# Interface substitutions in a nanobody designed against quinol monooxygenase YgiN

An aspartate in a loop of the bacterial quinol monooxygenase YgiN places a negative charge beside a hydrophobic stretch of strand and a helical surface. Together these form the site for a 113-residue nanobody. All structures and binding changes described here are computational predictions, not measurements.

Target sequence: MIKVIAKSFPKEGKVENILELSKELVKETLKENGCIKYEMYQDIKDPNVLIMIEEWETIEDLNSHMASEHFKRIVPKIGEYREKDSEISVCKKLI

Starting nanobody: DVQLVESGGGLVQPGGSLRLSCAASESLAGISLMAWYRQGPGEQRELVAVIFLNGTANYADSVKGRFTISRDNAKNMVYLLMSNLRPEDTAVYYCNRVGYNPWGQGTQVTVSS

Backbone model:
Amino acid sequence: MIKVIAKSFPKEGKVENILELSKELVKETLKENGCIKYEMYQDIKDPNVLIMIEEWETIEDLNSHMASEHFKRIVPKIGEYREKDSEISVCKKLI
Amino acid sequence: DVQLVESGGGLVQPGGSLRLSCAASESLAGISLMAWYRQGPGEQRELVAVIFLNGTANYADSVKGRFTISRDNAKNMVYLLMSNLRPEDTAVYYCNRVGYNPWGQGTQVTVSS
């Protein structure tokens, strides 16, 4: 089981643009084999910080996700609304 | 926009080695994920290896133990060291900032006896 924590930083006033694109991304990603969880959160203290929480059965499932049609189509569009690159942690579960 | 130029491809015999290079036009120090993808004849582009800013790397099962991705943020370079090459590794290889457009022209790797 692989946990991914992806923190993203929208440009000023662009949170809604990212959310709209993310709805389709989440919908398509949840159809993927090995996708256990794919949910977006907003930091309570800083509404300009968005966090995607992902769980994958295997690292190969995560690799397939990053090569998927919906990833390659949607994620670059989201990237245009980010102030800077996302901070991404890929973790194995210990507890 | 970060421009990416792939190089280092060529013709090699099975069991051989190649090192692919990816030169970035701008600093990689703020770029979280860099990757190599490949596309064989008539195939979809597939992810081969990904490297994080902290140097952690993940690989497709088909290349594990044979390929090594690395990044040099000071020189704005990403590398793919390919060892024990097989005919099925024949493809155009692309370096990419994961989740961004556009794609470069790629570099052709041909593994043939």
């Amino acid at each position: 089981m692989i946990k991914v924590i992806a923190k993203s930083f929208p440009k000023e006033g662009k949170v809604e643009n990212i959310l709209e694109l993310s709805k389709e991304l989440v919908k398509e990603t949840l159809k993927e084999n090995g996708c256990i969880k794919y949910e977006m959160y907003q930091d309570i203290k800083d509404p300009n910080v968005l966090i995607m929480i992902e769980e994958w059965e295997t690292i190969e499932d995560l690799n397939s996700h990053m090569a998927s049609e919906h990833f390659k189509r949607i994620v670059p569009k989201i990237g245009e609304y980010r102030e800077k690159d996302s901070e991404i942690s890929v973790c194995k579960k210990l507890i | 926009d970060v421009q990416l130029v792939e190089s280092g491809g060529g013709l090699v015999q099975p069991g051989g080695s190649l090192r692919l290079s990816c030169a970035a036009s701008e600093s990689l120090a703020g770029i979280s994920l860099m990757a190599w993808y490949r596309q064989g004849p008539g195939e979809q582009r597939e992810l081969v290896a990904v490297i994080f800013l902290n140097g952690t790397a993940n690989y497709a099962d088909s290349v594990k133990g044979r390929f090594t991705i690395s990044r040099d943020n000071a020189k704005n370079m990403v590398y793919l060291l390919m060892s024990n090459l097989r005919p099925e590794d024949t493809a155009v290889y692309y370096c990419n900032r994961v989740g961004y457009n556009p794609w470069g022209q790629g570099t052709q790797v041909t593994v043939s006896s």

Numbering is sequential along each chain and follows no antibody scheme. In the starting design, binder S32, R97 and Y100 meet the aspartate, target D85. Binder L33 and F52 lie against the strand, while Y37, L47 and V98 rest on the helices. Each design is made from the current lead, the best so far, and compared with it.

## 1. I31A

Binder I31, in CDR1, only grazes target D85. With I31A, the binder is predicted to bind more avidly, and this design becomes the lead. A31 grazes D85 too, while binder Y100 trades its packing on target G79 for packing on D85. The benefit may be indirect.

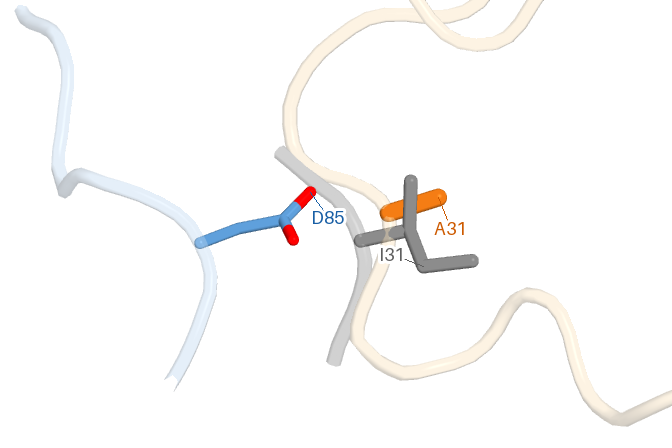
I31A near target D85, with the old side chain in gray, the new one in orange and target residues in blue. The close-ups each come from a single predicted structure, whose polar contacts are dashed; the text follows the consensus of the predictions, so the two can differ.

## 2. L33F

Binder L33, also in CDR1, rests against target I88. With L33F, the modelled complex seems much more loosely bound, so leucine stays. The variant has no reliable pose, possibly because a rigid aromatic ring is too bulky for the space beside I88.

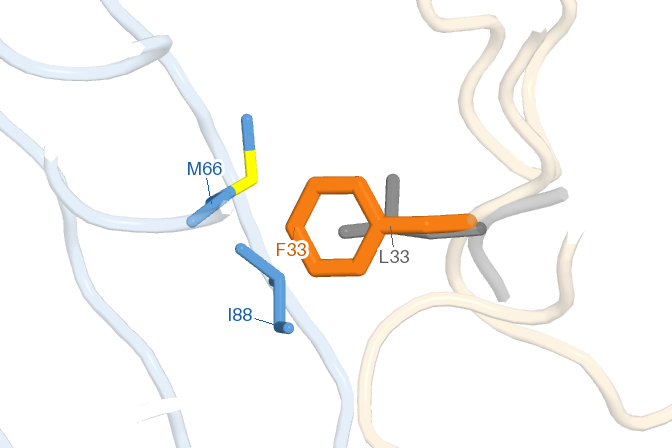
L33F with target M66 and I88.

## 3. L53K

Binder L53, in CDR2, makes no lasting contact with the target. Following L53K, the binder is expected to bind more tightly, and the substitution is carried forward. K53 has no steady partner either, although binder W103 now leans on target K72. Lysine generally suits an exposed position better than leucine, but the local contacts do not explain the gain.

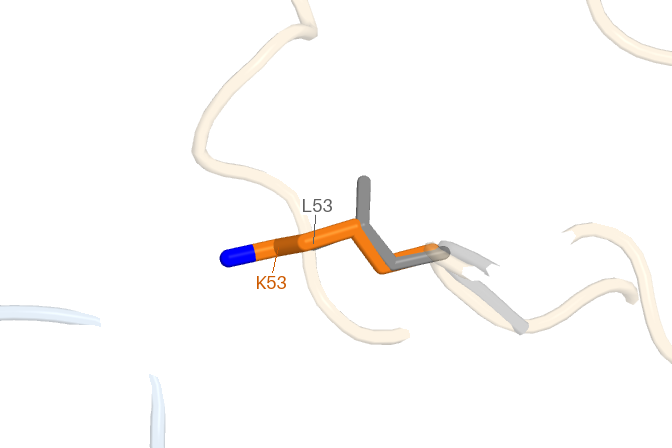
L53K, with no target residue near enough to draw.

## 4. Y100H

Binder Y100, in CDR3, hydrogen-bonds to target R82 and D85 and lies against D85. The Y100H variant is predicted to gain affinity and becomes the lead. H100 keeps only the hydrogen bond to D85, while binder F52 renews its packing on target I88. The smaller polar ring may fit this loop more easily while still serving the aspartate.

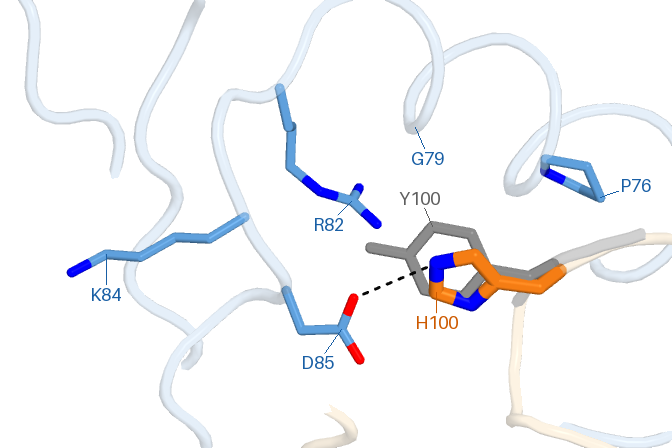
Y100H among target P76, G79, R82, K84 and D85.

## 5. S32G, F52Y and G99F

Binder S32 (CDR1) hydrogen-bonds through its backbone to target D85 and also bonds to the backbone of target S86. Binder F52 (CDR2) covers target I88 and V90, and binder G99 (CDR3) brushes target F71, V75 and P76. Predicted binding after all three substitutions is sharply reduced, and none is kept. No dependable pose emerges, and this design alone cannot show which change is responsible.

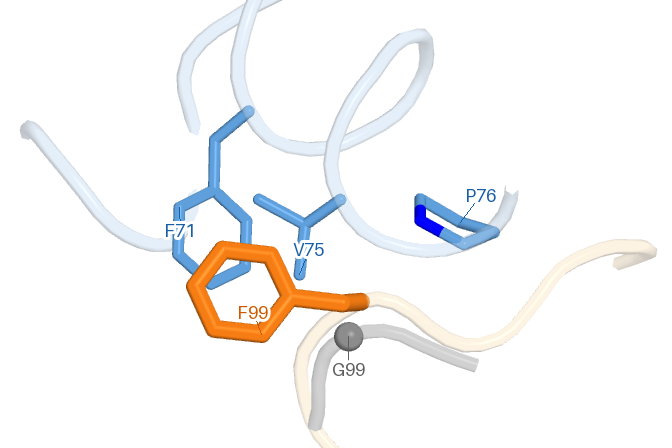
G99F laid onto the earlier pose, with target F71, V75 and P76.

## 6. F52Y

Here the only change is to binder F52, which covers target I88 and V90. The prediction for F52Y is essentially unchanged binding, so the current lead stands. Y52 packs against V90 but no longer against I88. The added hydroxyl appears tolerated, without evident benefit.

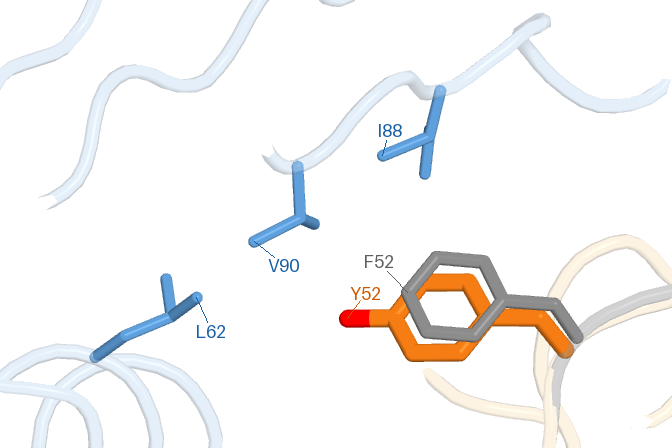
F52Y with target L62, I88 and V90.

## 7. F52L

Leucine replaces the same ring over target I88 and V90. With F52L, the binder is expected to bind about as before, and the lead keeps F52. L52 only skims both residues, which suggests that a smaller hydrophobic side chain can suffice even without close packing.

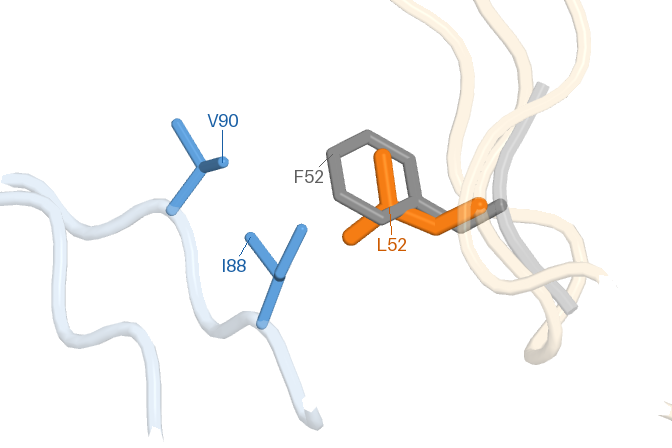
F52L beside target I88 and V90.

## 8. A29S

Binder A29, in CDR1, has no stable target contact. With A29S, the modelled complex seems about as tightly bound, and the substitution is not adopted. S29 also finds no partner, so its hydroxyl probably matters little to the interface.

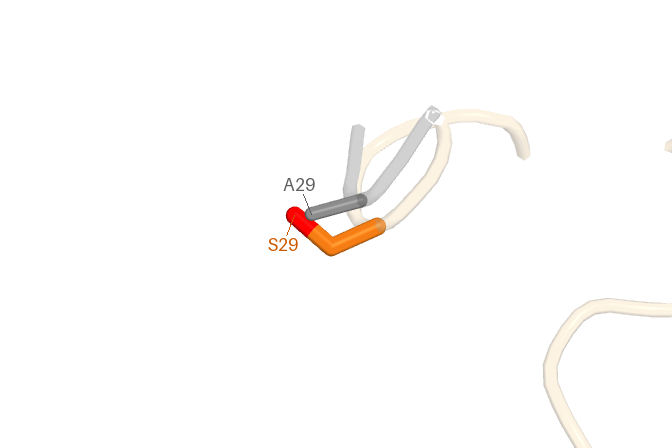
A29S, with no target residue within drawing range.

## 9. R97E

Binder R97, in CDR3, forms a salt bridge with target D85. Following R97E, the binder is predicted to bind far less tightly, and arginine stays. The variant cannot be placed with confidence. The likely cause is charge reversal, which removes the bridge and sets one carboxylate against another.

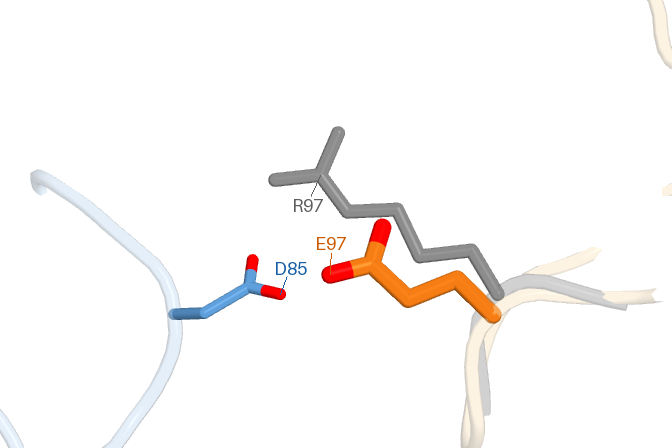
R97E laid onto the earlier pose, with target D85.

## 10. R97K

Lysine now replaces binder R97, preserving the positive charge that pairs with target D85. The R97K variant is predicted to lose much affinity and is set aside. K97 still forms the salt bridge, but binder S32 and H100 lose their hydrogen bonds to D85, and binder F52 stops packing on target I88. Charge alone thus seems insufficient: arginine's longer reach and flat guanidinium group may hold D85 where its other partners can meet it.

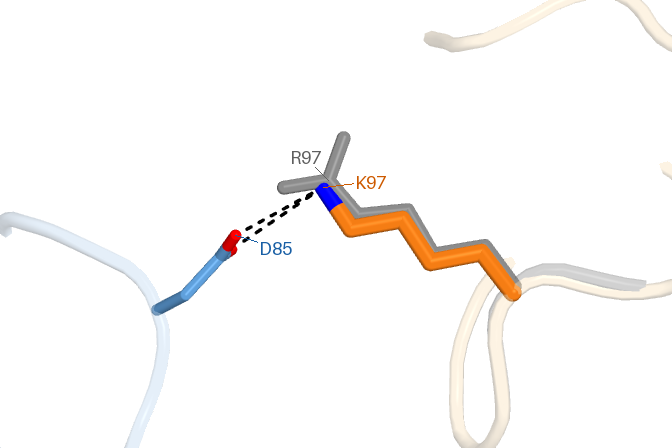
R97K with target D85.

## 11. S32T

Binder S32 hydrogen-bonds to target D85 and the backbone of target S86. Predicted binding after S32T is, tentatively, unchanged, and serine remains. T32 preserves both bonds and adds packing against target I88. The shared hydroxyl probably explains the tolerance, while the extra methyl brings no clear gain.

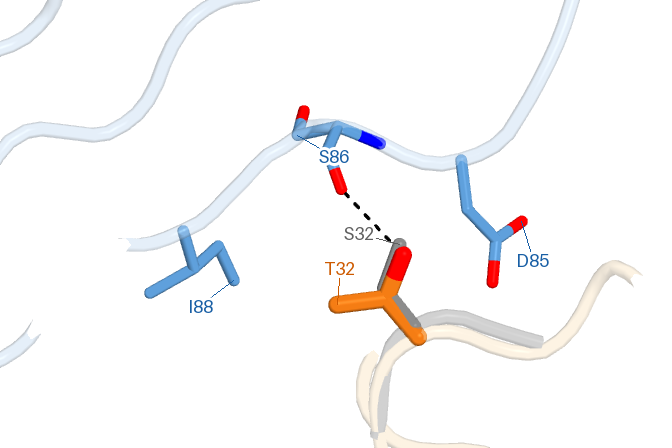
S32T with target D85, S86 and I88.

## 12. G99F

Binder G99, which lightly touches target F71, V75 and P76, is now changed alone. The prediction for G99F is greatly weakened binding relative to the current lead, which stands. No trustworthy pose results. The ring may collide with the target, or CDR3 may need glycine's backbone freedom. Either way, this substitution could by itself account for design 5.

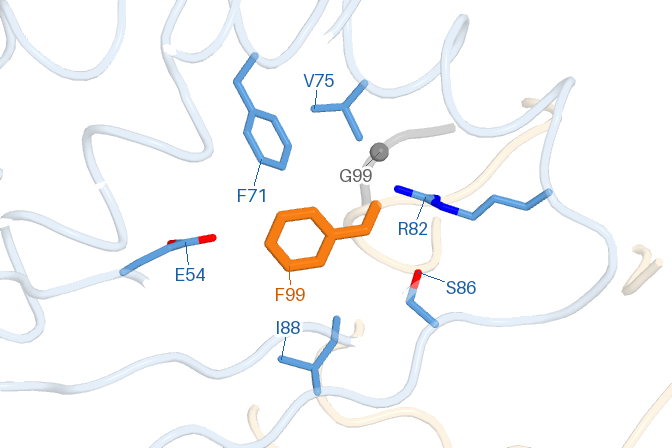
G99F among target E54, F71, V75, R82, S86 and I88.

## 13. L33A, T56I and Y59G

Binder L33 rests on target I88. In CDR2, binder T56 has no steady contact, and Y59 by now only grazes target E60 and N63. With all three substitutions, the modelled binder may well bind just as before, and the lead is unchanged.

A33 loses the I88 contact, I56 finds no partner, and G59 still grazes E60 and N63. Elsewhere, binder S32 gains packing on I88 and binder N58 a hydrogen bond to N63, while binder D61 stops packing on E60. These gains and losses may cancel.

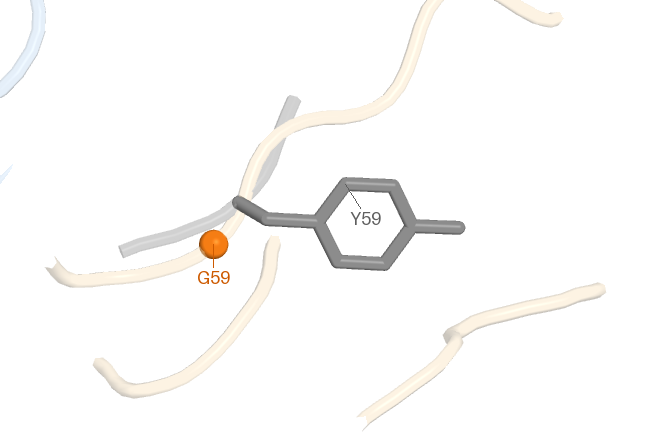
Y59G, with no target residue close enough to show.

## 14. S32G, F52Y and V98A

Binder S32 bonds to target D85 and S86, binder F52 covers target I88 and V90, and binder V98 (CDR3) sits against target M66 and F71. With the three substitutions, the computed complex seems far more loosely bound, and none is retained. No reliable pose is found. Because F52Y alone is neutral, loss of the serine hydroxyl or the valine packing is the likelier cause, but neither is tested separately.

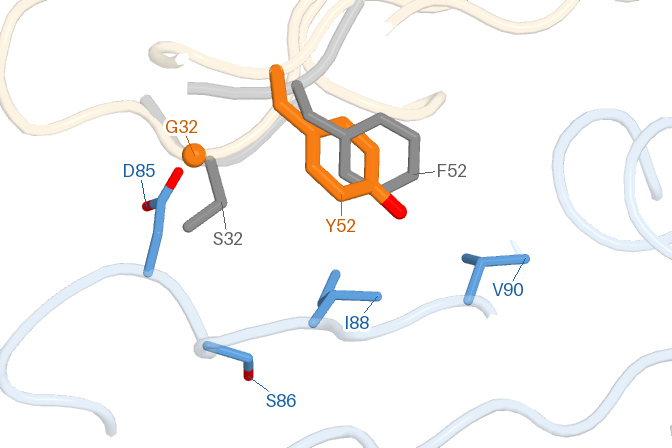
F52Y and S32G laid onto the earlier pose, with target D85, S86, I88 and V90.

## 15. L33A, F52Y and Y59G

Binder L33 contacts target I88, binder F52 covers I88 and V90, and binder Y59 skims target E60 and N63. Following these substitutions, the binder is expected to bind more tightly, and all three enter the lead.

A33 has no steady contact, Y52 packs on both I88 and V90, and G59 brushes only N63. As in design 13, binder S32 gains packing on I88 and binder N58 bonds to N63, but here binder D61 keeps its packing on E60. A smaller residue at 33 may let the tyrosine settle onto the strand, although the gain can be assigned only to the combination.

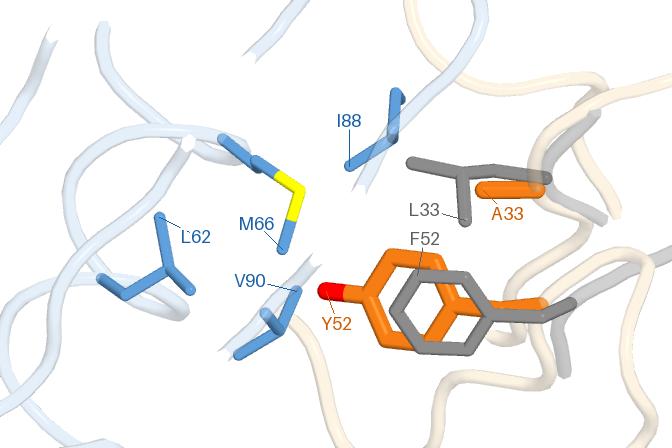
F52Y and L33A with target L62, M66, I88 and V90.

## 16. Y52N

Binder Y52 lies across target I88 and V90. The Y52N variant is predicted to suffer a large loss of affinity, so tyrosine stays. N52 packs on target S89 and V90 and hydrogen-bonds to the V90 backbone, and the pose shifts. Binder S32 and A33 gain bonds to the I88 backbone, and binder L47 reaches target I59. However, S32 loses its bond to D85, and binder Y37 loses its contacts with target M66 and A67. A small polar side chain may draw the binder toward the strand's backbone at the expense of more valuable contacts.

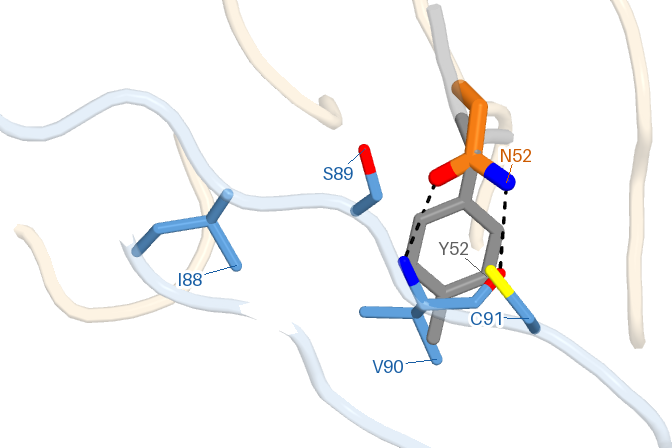
Y52N with the old binder laid onto the new pose, beside target I88, S89, V90 and C91.

## What the predictions favor

Design 15 is the best overall and is predicted to bind far better than the starting nanobody. It carries I31A, L33A, F52Y, L53K, Y59G and Y100H.

Final sequence: DVQLVESGGGLVQPGGSLRLSCAASESLAGASAMAWYRQGPGEQRELVAVIYKNGTANGADSVKGRFTISRDNAKNMVYLLMSNLRPEDTAVYYCNRVGHNPWGQGTQVTVSS

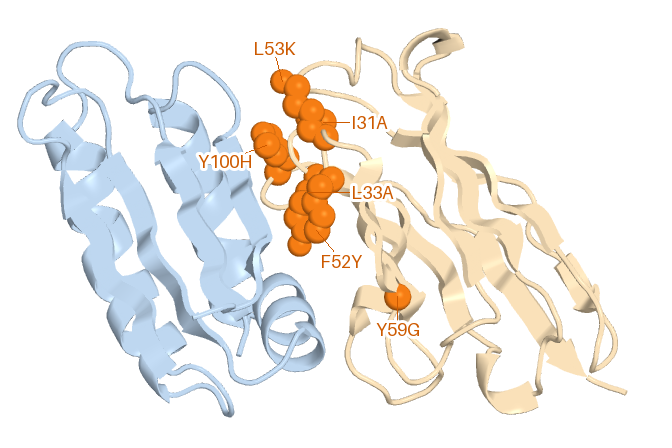
The final complex, with the target in pale blue, the binder in pale orange and side chains that differ from the start as orange spheres.

The predictions favor a binder that surrounds target D85 with arginine at 97, histidine rather than tyrosine at 100, and serine or threonine at 32. Target I88 and V90 suit an aromatic or hydrophobic side chain at binder position 52, with tyrosine doing best alongside A33 and G59. Binder Y37, L47, N58, D61, V98, N101 and W103 cover the helices, though none is tested singly. Alanine at 31 and lysine at 53 are favored despite making little or no contact.

The predictions disfavor phenylalanine at 33 or 99, asparagine at 52, and glutamate or even lysine at 97. They also caution against trimming S32 and V98 together.